# Mutating a nanobody against a RidA family protein

The target was a RidA family protein with this sequence: MAKKVIMVPTALPGVPYSPAIKAGDYIFVSGQVGHVDSQGNKLEGVEAQTKQVLDNMKRVLEAAGASMDDVVKATVFLVKAEDFSKMNEVYKTYFTRDLPARSTVIVAALARPEIVVEIEGIAYRS

The starting nanobody had this sequence: QVQLVESGGGLVQPGGSLRLSCAASGFTFSDSIMTWVRQAPGKGPEWIATILDSGRTYYDDSTKGRFTISRDNAKNTLYLQMTSLKPEDTALYYCAKMRDDGFYNYPFDFDYRGPGTQVTVSS

This is the structural model for those sequences.
Amino acid sequence: MAKKVIMVPTALPGVPYSPAIKAGDYIFVSGQVGHVDSQGNKLEGVEAQTKQVLDNMKRVLEAAGASMDDVVKATVFLVKAEDFSKMNEVYKTYFTRDLPARSTVIVAALARPEIVVEIEGIAYRS
Amino acid sequence: QVQLVESGGGLVQPGGSLRLSCAASGFTFSDSIMTWVRQAPGKGPEWIATILDSGRTYYDDSTKGRFTISRDNAKNTLYLQMTSLKPEDTALYYCAKMRDDGFYNYPFDFDYRGPGTQVTVSS
């Protein structure tokens, strides 16, 4: 079975990647960022951005027929080590059972300076 | 020094047509990805249509078939042809230049946007 592109209504068309790809039972979710909310307002700080990131991931998974409970791996990219605990406080409200495997890394930069957190995920749904 | 200036809005009866223009300067228009967005008072912004530098177009489902995005690279001008207008189309319409860095976000994370032109559809 060939891979399938998962589209969401809020995705900007014409960028050189997909919101997610379904390949067999796996769903690969592109890295989500959260510096702008669904109303176009700028969001500052790791707590607000983590919330928006995870809301975006939830929306993408729902478009694929899955949910946050289907996530088996998450990778968290932060730019500041001191943001780790603040990110965790928000993150743990989205993953409450059978927690996904996780990597958390501090990177030199993300794609734009106002972005302080990015999270990608892999979901499994048979 | 980027400028986007919309024109062509106004008052129109239901079923009518309008053509919006967006005059662009201060950047290489032919290389840009351009978008139309509208916003009614008290509501969040709504993405309408996007046109790539290649000319490929994408439309929101609610206006597909009634609205047509186009560009004239020789005149540095973006257009939105609107037909079969309805009262729910009443909004401030603005054009936007999307960011060049290839990073996807929400359709409202613009590089630059114009001040908009008002479209009012009333019976």

Every structure and outcome described here was computed, and none has been confirmed by experiment.

## CDR3 and the target loops around it

Once Y104->H was introduced, the nanobody was predicted to bind neither more tightly nor more weakly than the starting design. Position 104 lay in CDR3 (residues are numbered sequentially along each chain, not by an antibody scheme). Both tyrosine and histidine made a backbone hydrogen bond to target Y17, and a bond of that kind can plausibly survive an exchange of rings. Nearby, binder G102 gained a backbone hydrogen bond to the same tyrosine, while binder F103 and Y106 settled against target R112 and V33, respectively. These additions brought no evident benefit, and the starting design remained the current lead.

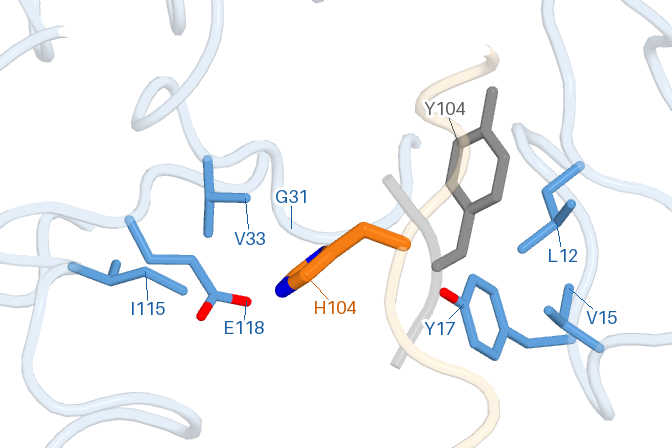
Y104->H near target V15, Y17 and V33, with the old side chain in gray, the new one in orange and target residues in blue. Throughout, dashed lines are the polar contacts of just the one model drawn; the text counts only contacts that most of the models share.

The complex between the target and the P107->R variant was predicted to hold together far more tightly than that of the current lead. The proline, also in CDR3, had simply rested on target T10. Arginine lay along target P9, T10 and A11, hydrogen-bonded to the backbone of P9 and A11, and paired its own main chain with that of T10. Proline has no amide hydrogen to donate, whereas arginine offers donors from both backbone and side chain, which probably suited the exposed carbonyls of this loop. Binder Y106 also traded its packing on target N56 for packing and a hydrogen bond at V33. This candidate became the current lead.

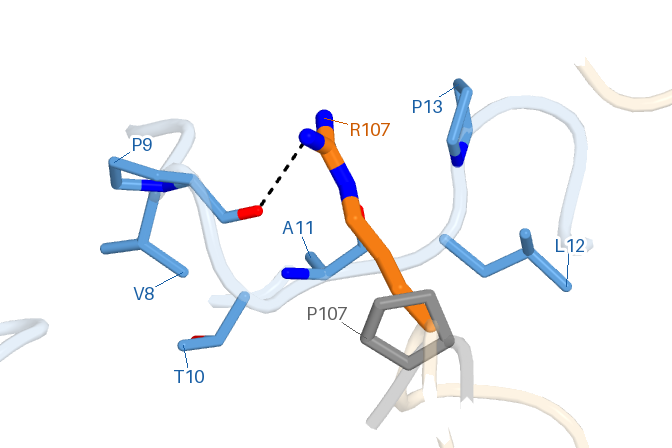
P107->R beside the target stretch from V8 to P13.

With D109->Y in place, the binder fell far short of the current lead in the predictions. This CDR3 aspartate had formed a salt bridge with target R112, hydrogen-bonded to H35, and sat against H35 and V36. The variant could not be placed reliably on the target, so the tyrosine's contacts were unknown. Presumably a bulky neutral ring was a poor substitute for a small carboxylate next to a histidine and an arginine.

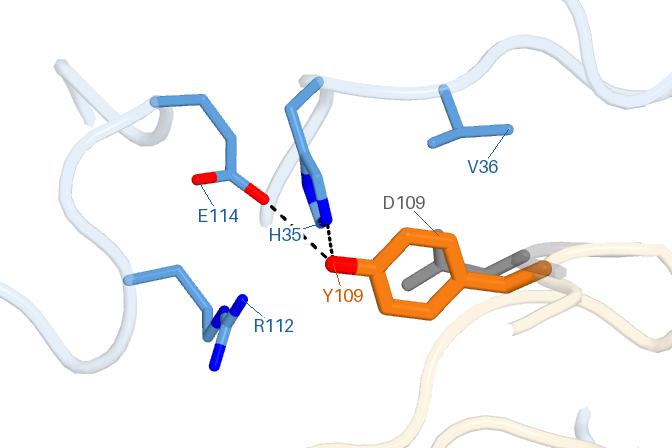
D109->Y with target H35, V36, R112 and E114.

The R107->V variant showed poorer predicted binding than the current lead. Valine kept the main-chain bond with target T10 and touched T10 and L12, but its hydrocarbon side chain could not replace the hydrogen bonds to the backbone of P9 and A11. The salt bridge between binder R99 and target E114 also disappeared. This suggested that arginine had contributed more than the mere removal of proline.

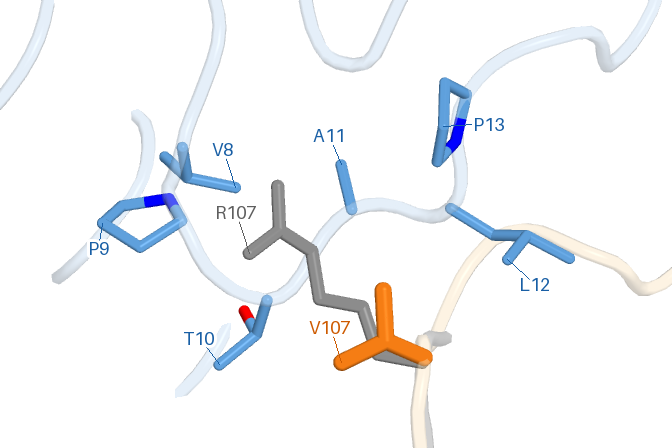
R107->V alongside target P9, T10, A11 and L12.

The R99->S variant's modelled engagement with the target likely faded relative to the current lead. In CDR3, binder R99 had occupied a mixed environment, pairing with target E114 and lying against R112, yet holding its positive charge close to those of K42 and R112. Serine removed that repulsion, but it lost the salt bridge and only grazed R112. A new contact between binder N105 and target V15 did not make up the difference, and serine was probably too short for the site.

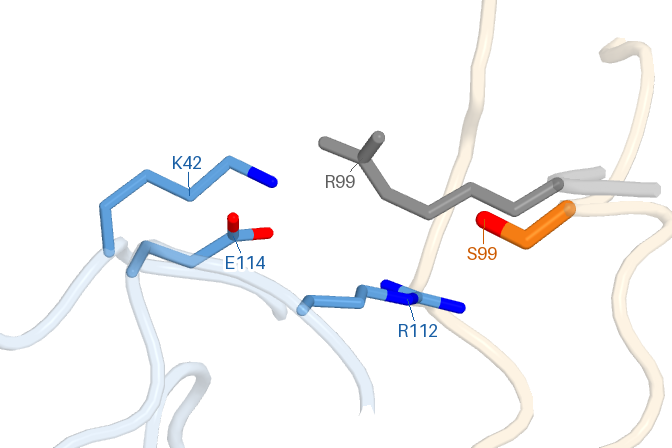
R99->S near target K42, R112 and E114.

In our computational screen, R107->Y was predicted to weaken binding greatly compared with the current lead. Tyrosine left the target's P9 to A11 segment altogether, instead packing against and hydrogen-bonding to N56 and R59. The disturbance reached CDR2, where binder T50 lost target L12 and binder Y58 lost target G14. The rigid ring apparently could not follow the loop as arginine had, and its new partners were no compensation.

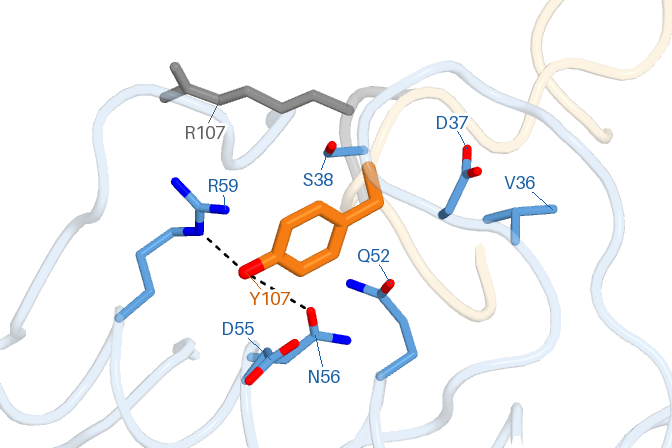
R107->Y with target Q52, N56 and R59, the old binder laid onto the new pose.

Once R107->Q was introduced, the nanobody became a weaker predicted binder than the current lead. Glutamine preserved the packing and main-chain bond at target T10, along with the hydrogen bond to the backbone of P9. It lost the bond to A11 and the packing on P9 and A11. Being shorter and having fewer donors, it seemed able to do only part of arginine's job.

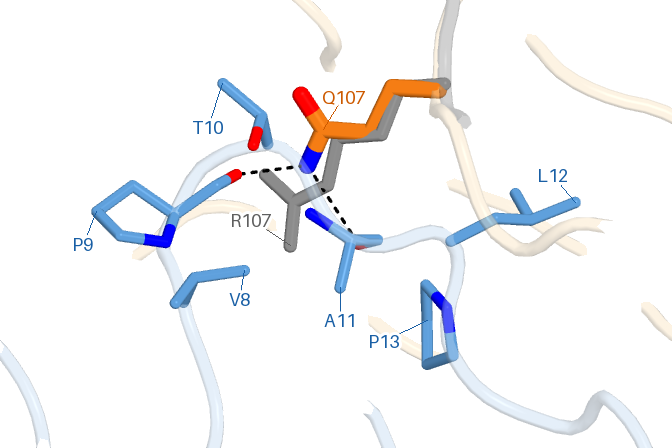
R107->Q next to target P9, T10 and A11.

## CDR2 and CDR3 along the target's P9 to V15 loop

The complex with the Y58->K variant was computed to be far less tight than that of the current lead. Binder Y58, in CDR2, had lain against target P13 and G14, where a proline ring and a bare stretch of backbone offered a natural seat for an aromatic face. No trustworthy arrangement emerged for the lysine variant. A flexible, charged chain would be expected to cover such a surface poorly.

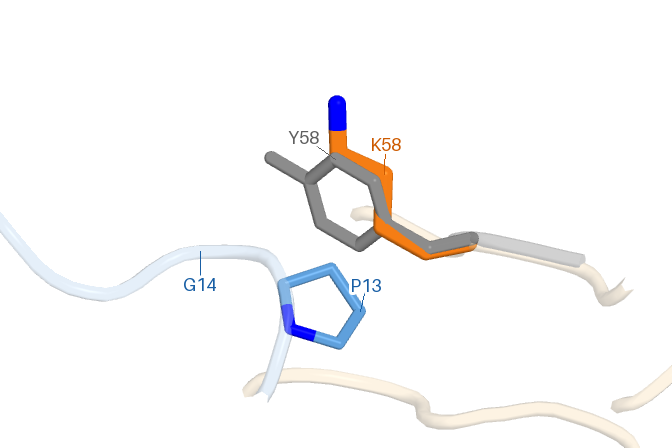
Y58->K with target P13 and G14.

With Y58->Q in place, the binder was predicted to underperform the current lead by a wide margin. Again the model was too uncertain to show what replaced the contacts with target P13 and G14. Because glutamine is neutral, lysine's charge could not explain both results. Loss of the tyrosine ring was the likelier common cause.

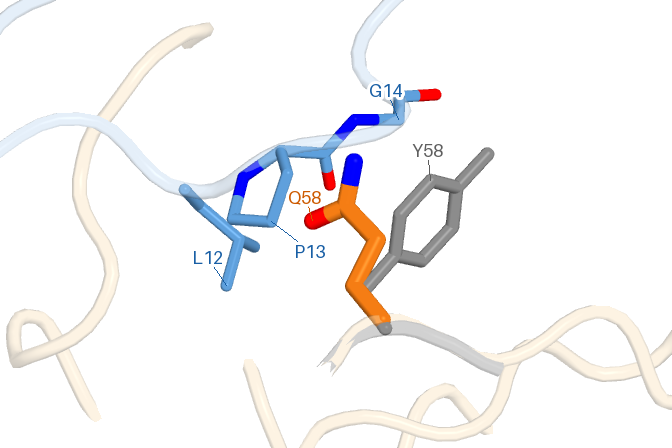
Y58->Q near target L12, P13 and G14, the variant laid onto the earlier design's pose.

The R107->A variant showed poorer computed binding than the current lead. Alanine retained the main-chain bond and packing at target T10, but reached neither P9 nor A11. Next door, binder Y106 lost its hydrogen bonds to target Q32 and the backbone of V33. As with valine and glutamine, keeping hold of T10 may have limited the damage.

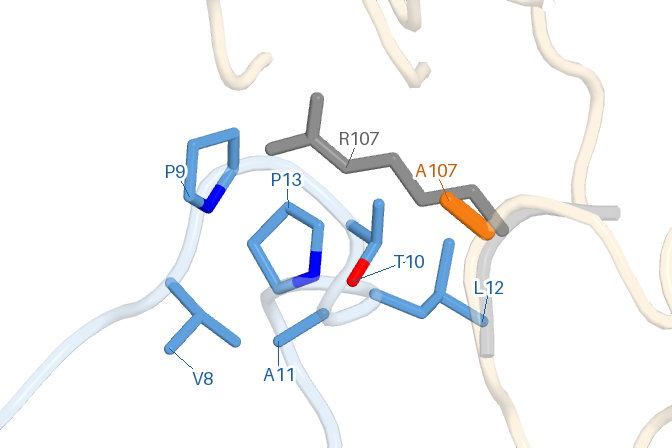
R107->A beside target residues V8 through P13.

The R107->D variant's engagement with the target likely fell far below the current lead's, according to the prediction. Aspartate gave up all of arginine's contacts with target P9, T10 and A11 and lay against V36 instead. Binder T50 slid from target L12 to P13, and binder Y58 lost target G14. A carboxylate cannot donate hydrogen bonds to backbone carbonyls and tends to repel them, which could explain its departure from the loop.

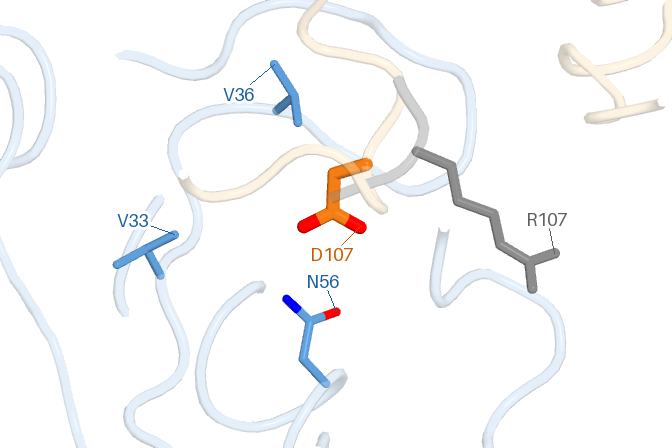
R107->D with target V33, V36 and N56, the old binder laid onto the new pose.

In our computational screen, L52->Y was predicted to strengthen binding over the current lead. The CDR2 leucine had only brushed target G14. Tyrosine sat properly against that glycine and hydrogen-bonded to the backbone of P13 and V15 on either side. A flat ring tipped with a hydroxyl seemed well matched to a loop with so much accessible main chain. This candidate, carrying P107->R/L52->Y, became the current lead.

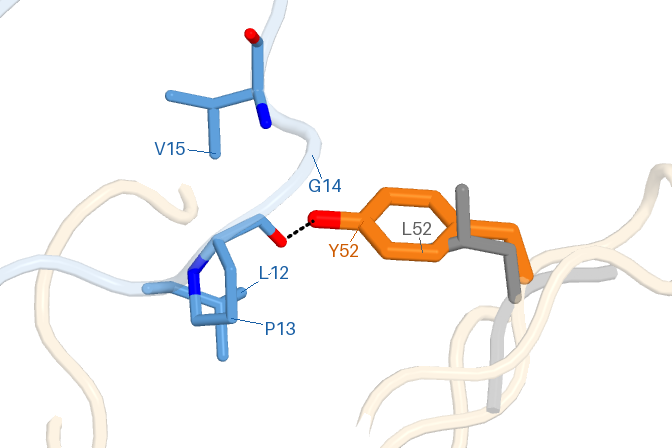
L52->Y with target L12, P13, G14 and V15.

Once R107->P was introduced, the nanobody became a far weaker binder than the current lead in the model. Arginine had by now been lying along target P9 through L12, whereas the restored proline found no stable partner. Binder F108 also lost its contact with target Q39. The reversion supported the importance of hydrogen-bond donors at position 107, and binder Y52 evidently could not cover for their absence.

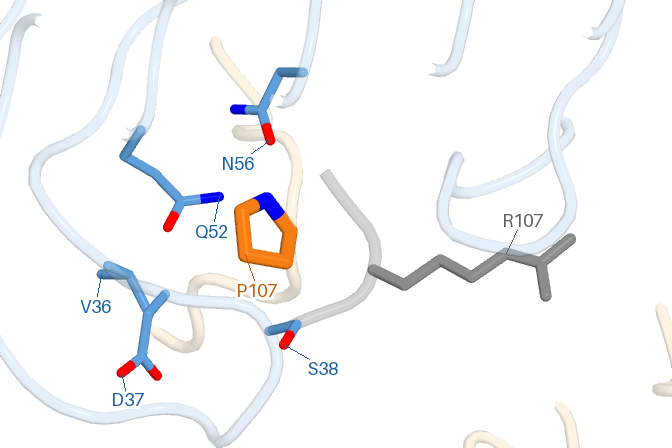
R107->P with target V36, S38 and N56, the old binder laid onto the new pose.

## CDR3 from the target's R112 patch to its N-terminal loop

The complex between the target and the R99->Y variant was predicted to be tighter than that of the current lead. Tyrosine kept the packing against target R112 and shed the like-charge repulsion, at the price of the salt bridge to E114. Aromatic rings sit comfortably against arginine, so the gain plausibly came from removing the charge while keeping the bulk that serine had lacked. Elsewhere, binder Y104 gained a backbone hydrogen bond to target Y17 and left L12, while binder N105 came away from Y17. The mutation was carried forward into the current lead.

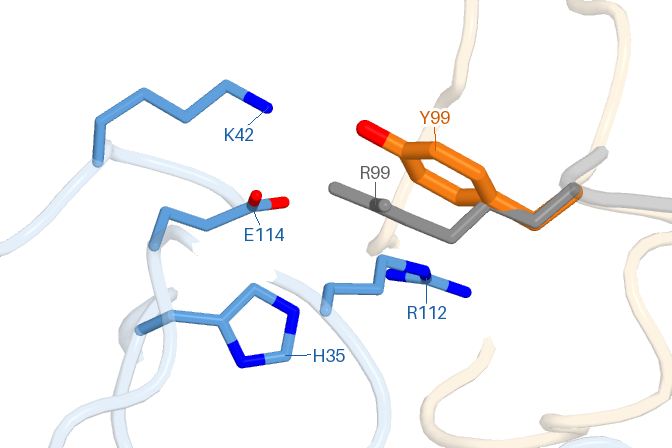
R99->Y among target H35, K42, R112 and E114.

With G102->L in place, the binder roughly matched the current lead in predicted binding. The CDR3 glycine had made no consistent contact, and leucine reached target P16. Its neighbors rearranged, however. Binder F103 gave up packing on target V33 and R112 and gained a backbone hydrogen bond to Y17, while binder Y104 moved against target V33 and A111. Gains and losses appeared to cancel, and the glycine stayed.

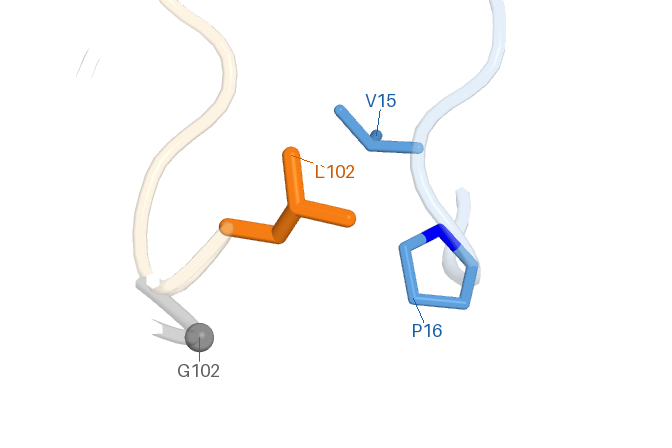
G102->L near target V15 and P16.

The Y99->D variant showed poorer predicted binding than the current lead. An acid might seem a natural partner for target R112, but aspartate scarcely reached the side chain on which tyrosine had rested. Binder D101 also lost its own salt bridge to R112, and binder F103 and Y104 lost target I115 and P16, respectively. Taken with serine, this suggested that reach and packing mattered more at position 99 than a complementary charge.

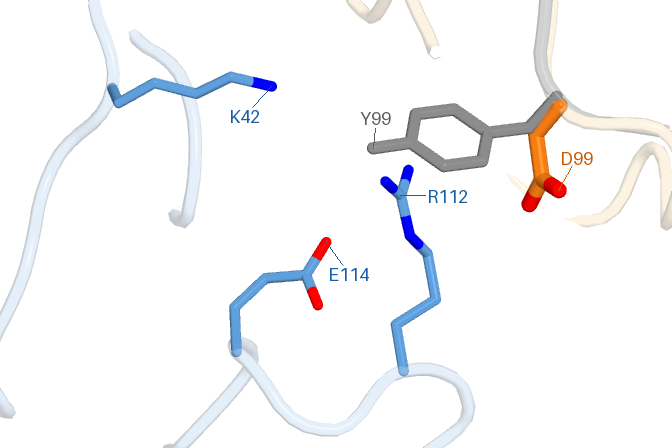
Y99->D with target K42, R112 and E114.

When R107->V was made again, now alongside binder Y52 and Y99, the variant's modelled engagement likely dropped far below the current lead's. This time valine lost the whole target segment from P9 to L12 and lay against N56, in a helix. The nanobody shifted as a whole, with binder P45 moving from target Q39 to P9 and binder Y52 leaving target G14. The same mutation had earlier kept its hold on target T10 and cost less. The contacts did not reveal why the two backgrounds responded differently.

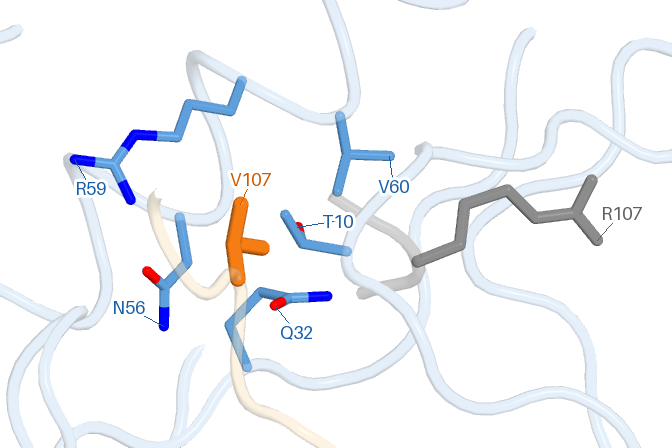
R107->V with target T10, Q32, N56 and R59, the old binder laid onto the new pose.

## The interface as a whole

The best design carried L52->Y/R99->Y/P107->R. It was predicted to bind far better than the starting nanobody, although its interface was modelled with only moderate confidence.

Its sequence was: QVQLVESGGGLVQPGGSLRLSCAASGFTFSDSIMTWVRQAPGKGPEWIATIYDSGRTYYDDSTKGRFTISRDNAKNTLYLQMTSLKPEDTALYYCAKMYDDGFYNYRFDFDYRGPGTQVTVSS

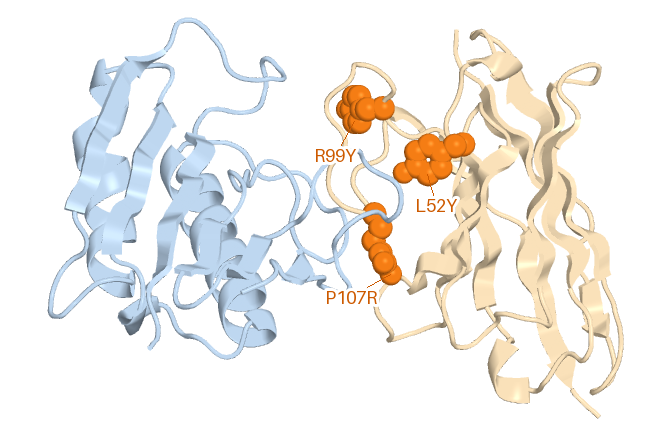
The final complex, with the target in pale blue, the binder in pale orange and the side chains that differ from the start as orange spheres.

Above all, the predictions favored a binder that gripped the backbone of the target's P9 to V15 loop. At binder position 107 that meant arginine, long and rich in hydrogen-bond donors. Replacements that kept the main-chain bond to target T10 cost less than those that lost the loop. In CDR2, the predictions favored tyrosines at 52 and 58, covering target P13 and G14.

Around target R112, they favored a large neutral aromatic at binder position 99 and retention of the aspartate at 109. Binder D101, F103 and Y106 also made contacts in the final model, but were never mutated. Histidine at 104 and leucine at 102 were tolerated without benefit.

The choices to avoid, on these predictions, were proline, aspartate, tyrosine or valine at binder position 107 (and, less severely, alanine or glutamine), flexible polar side chains at 58, short ones at 99, and a bulky ring in place of the acid at 109.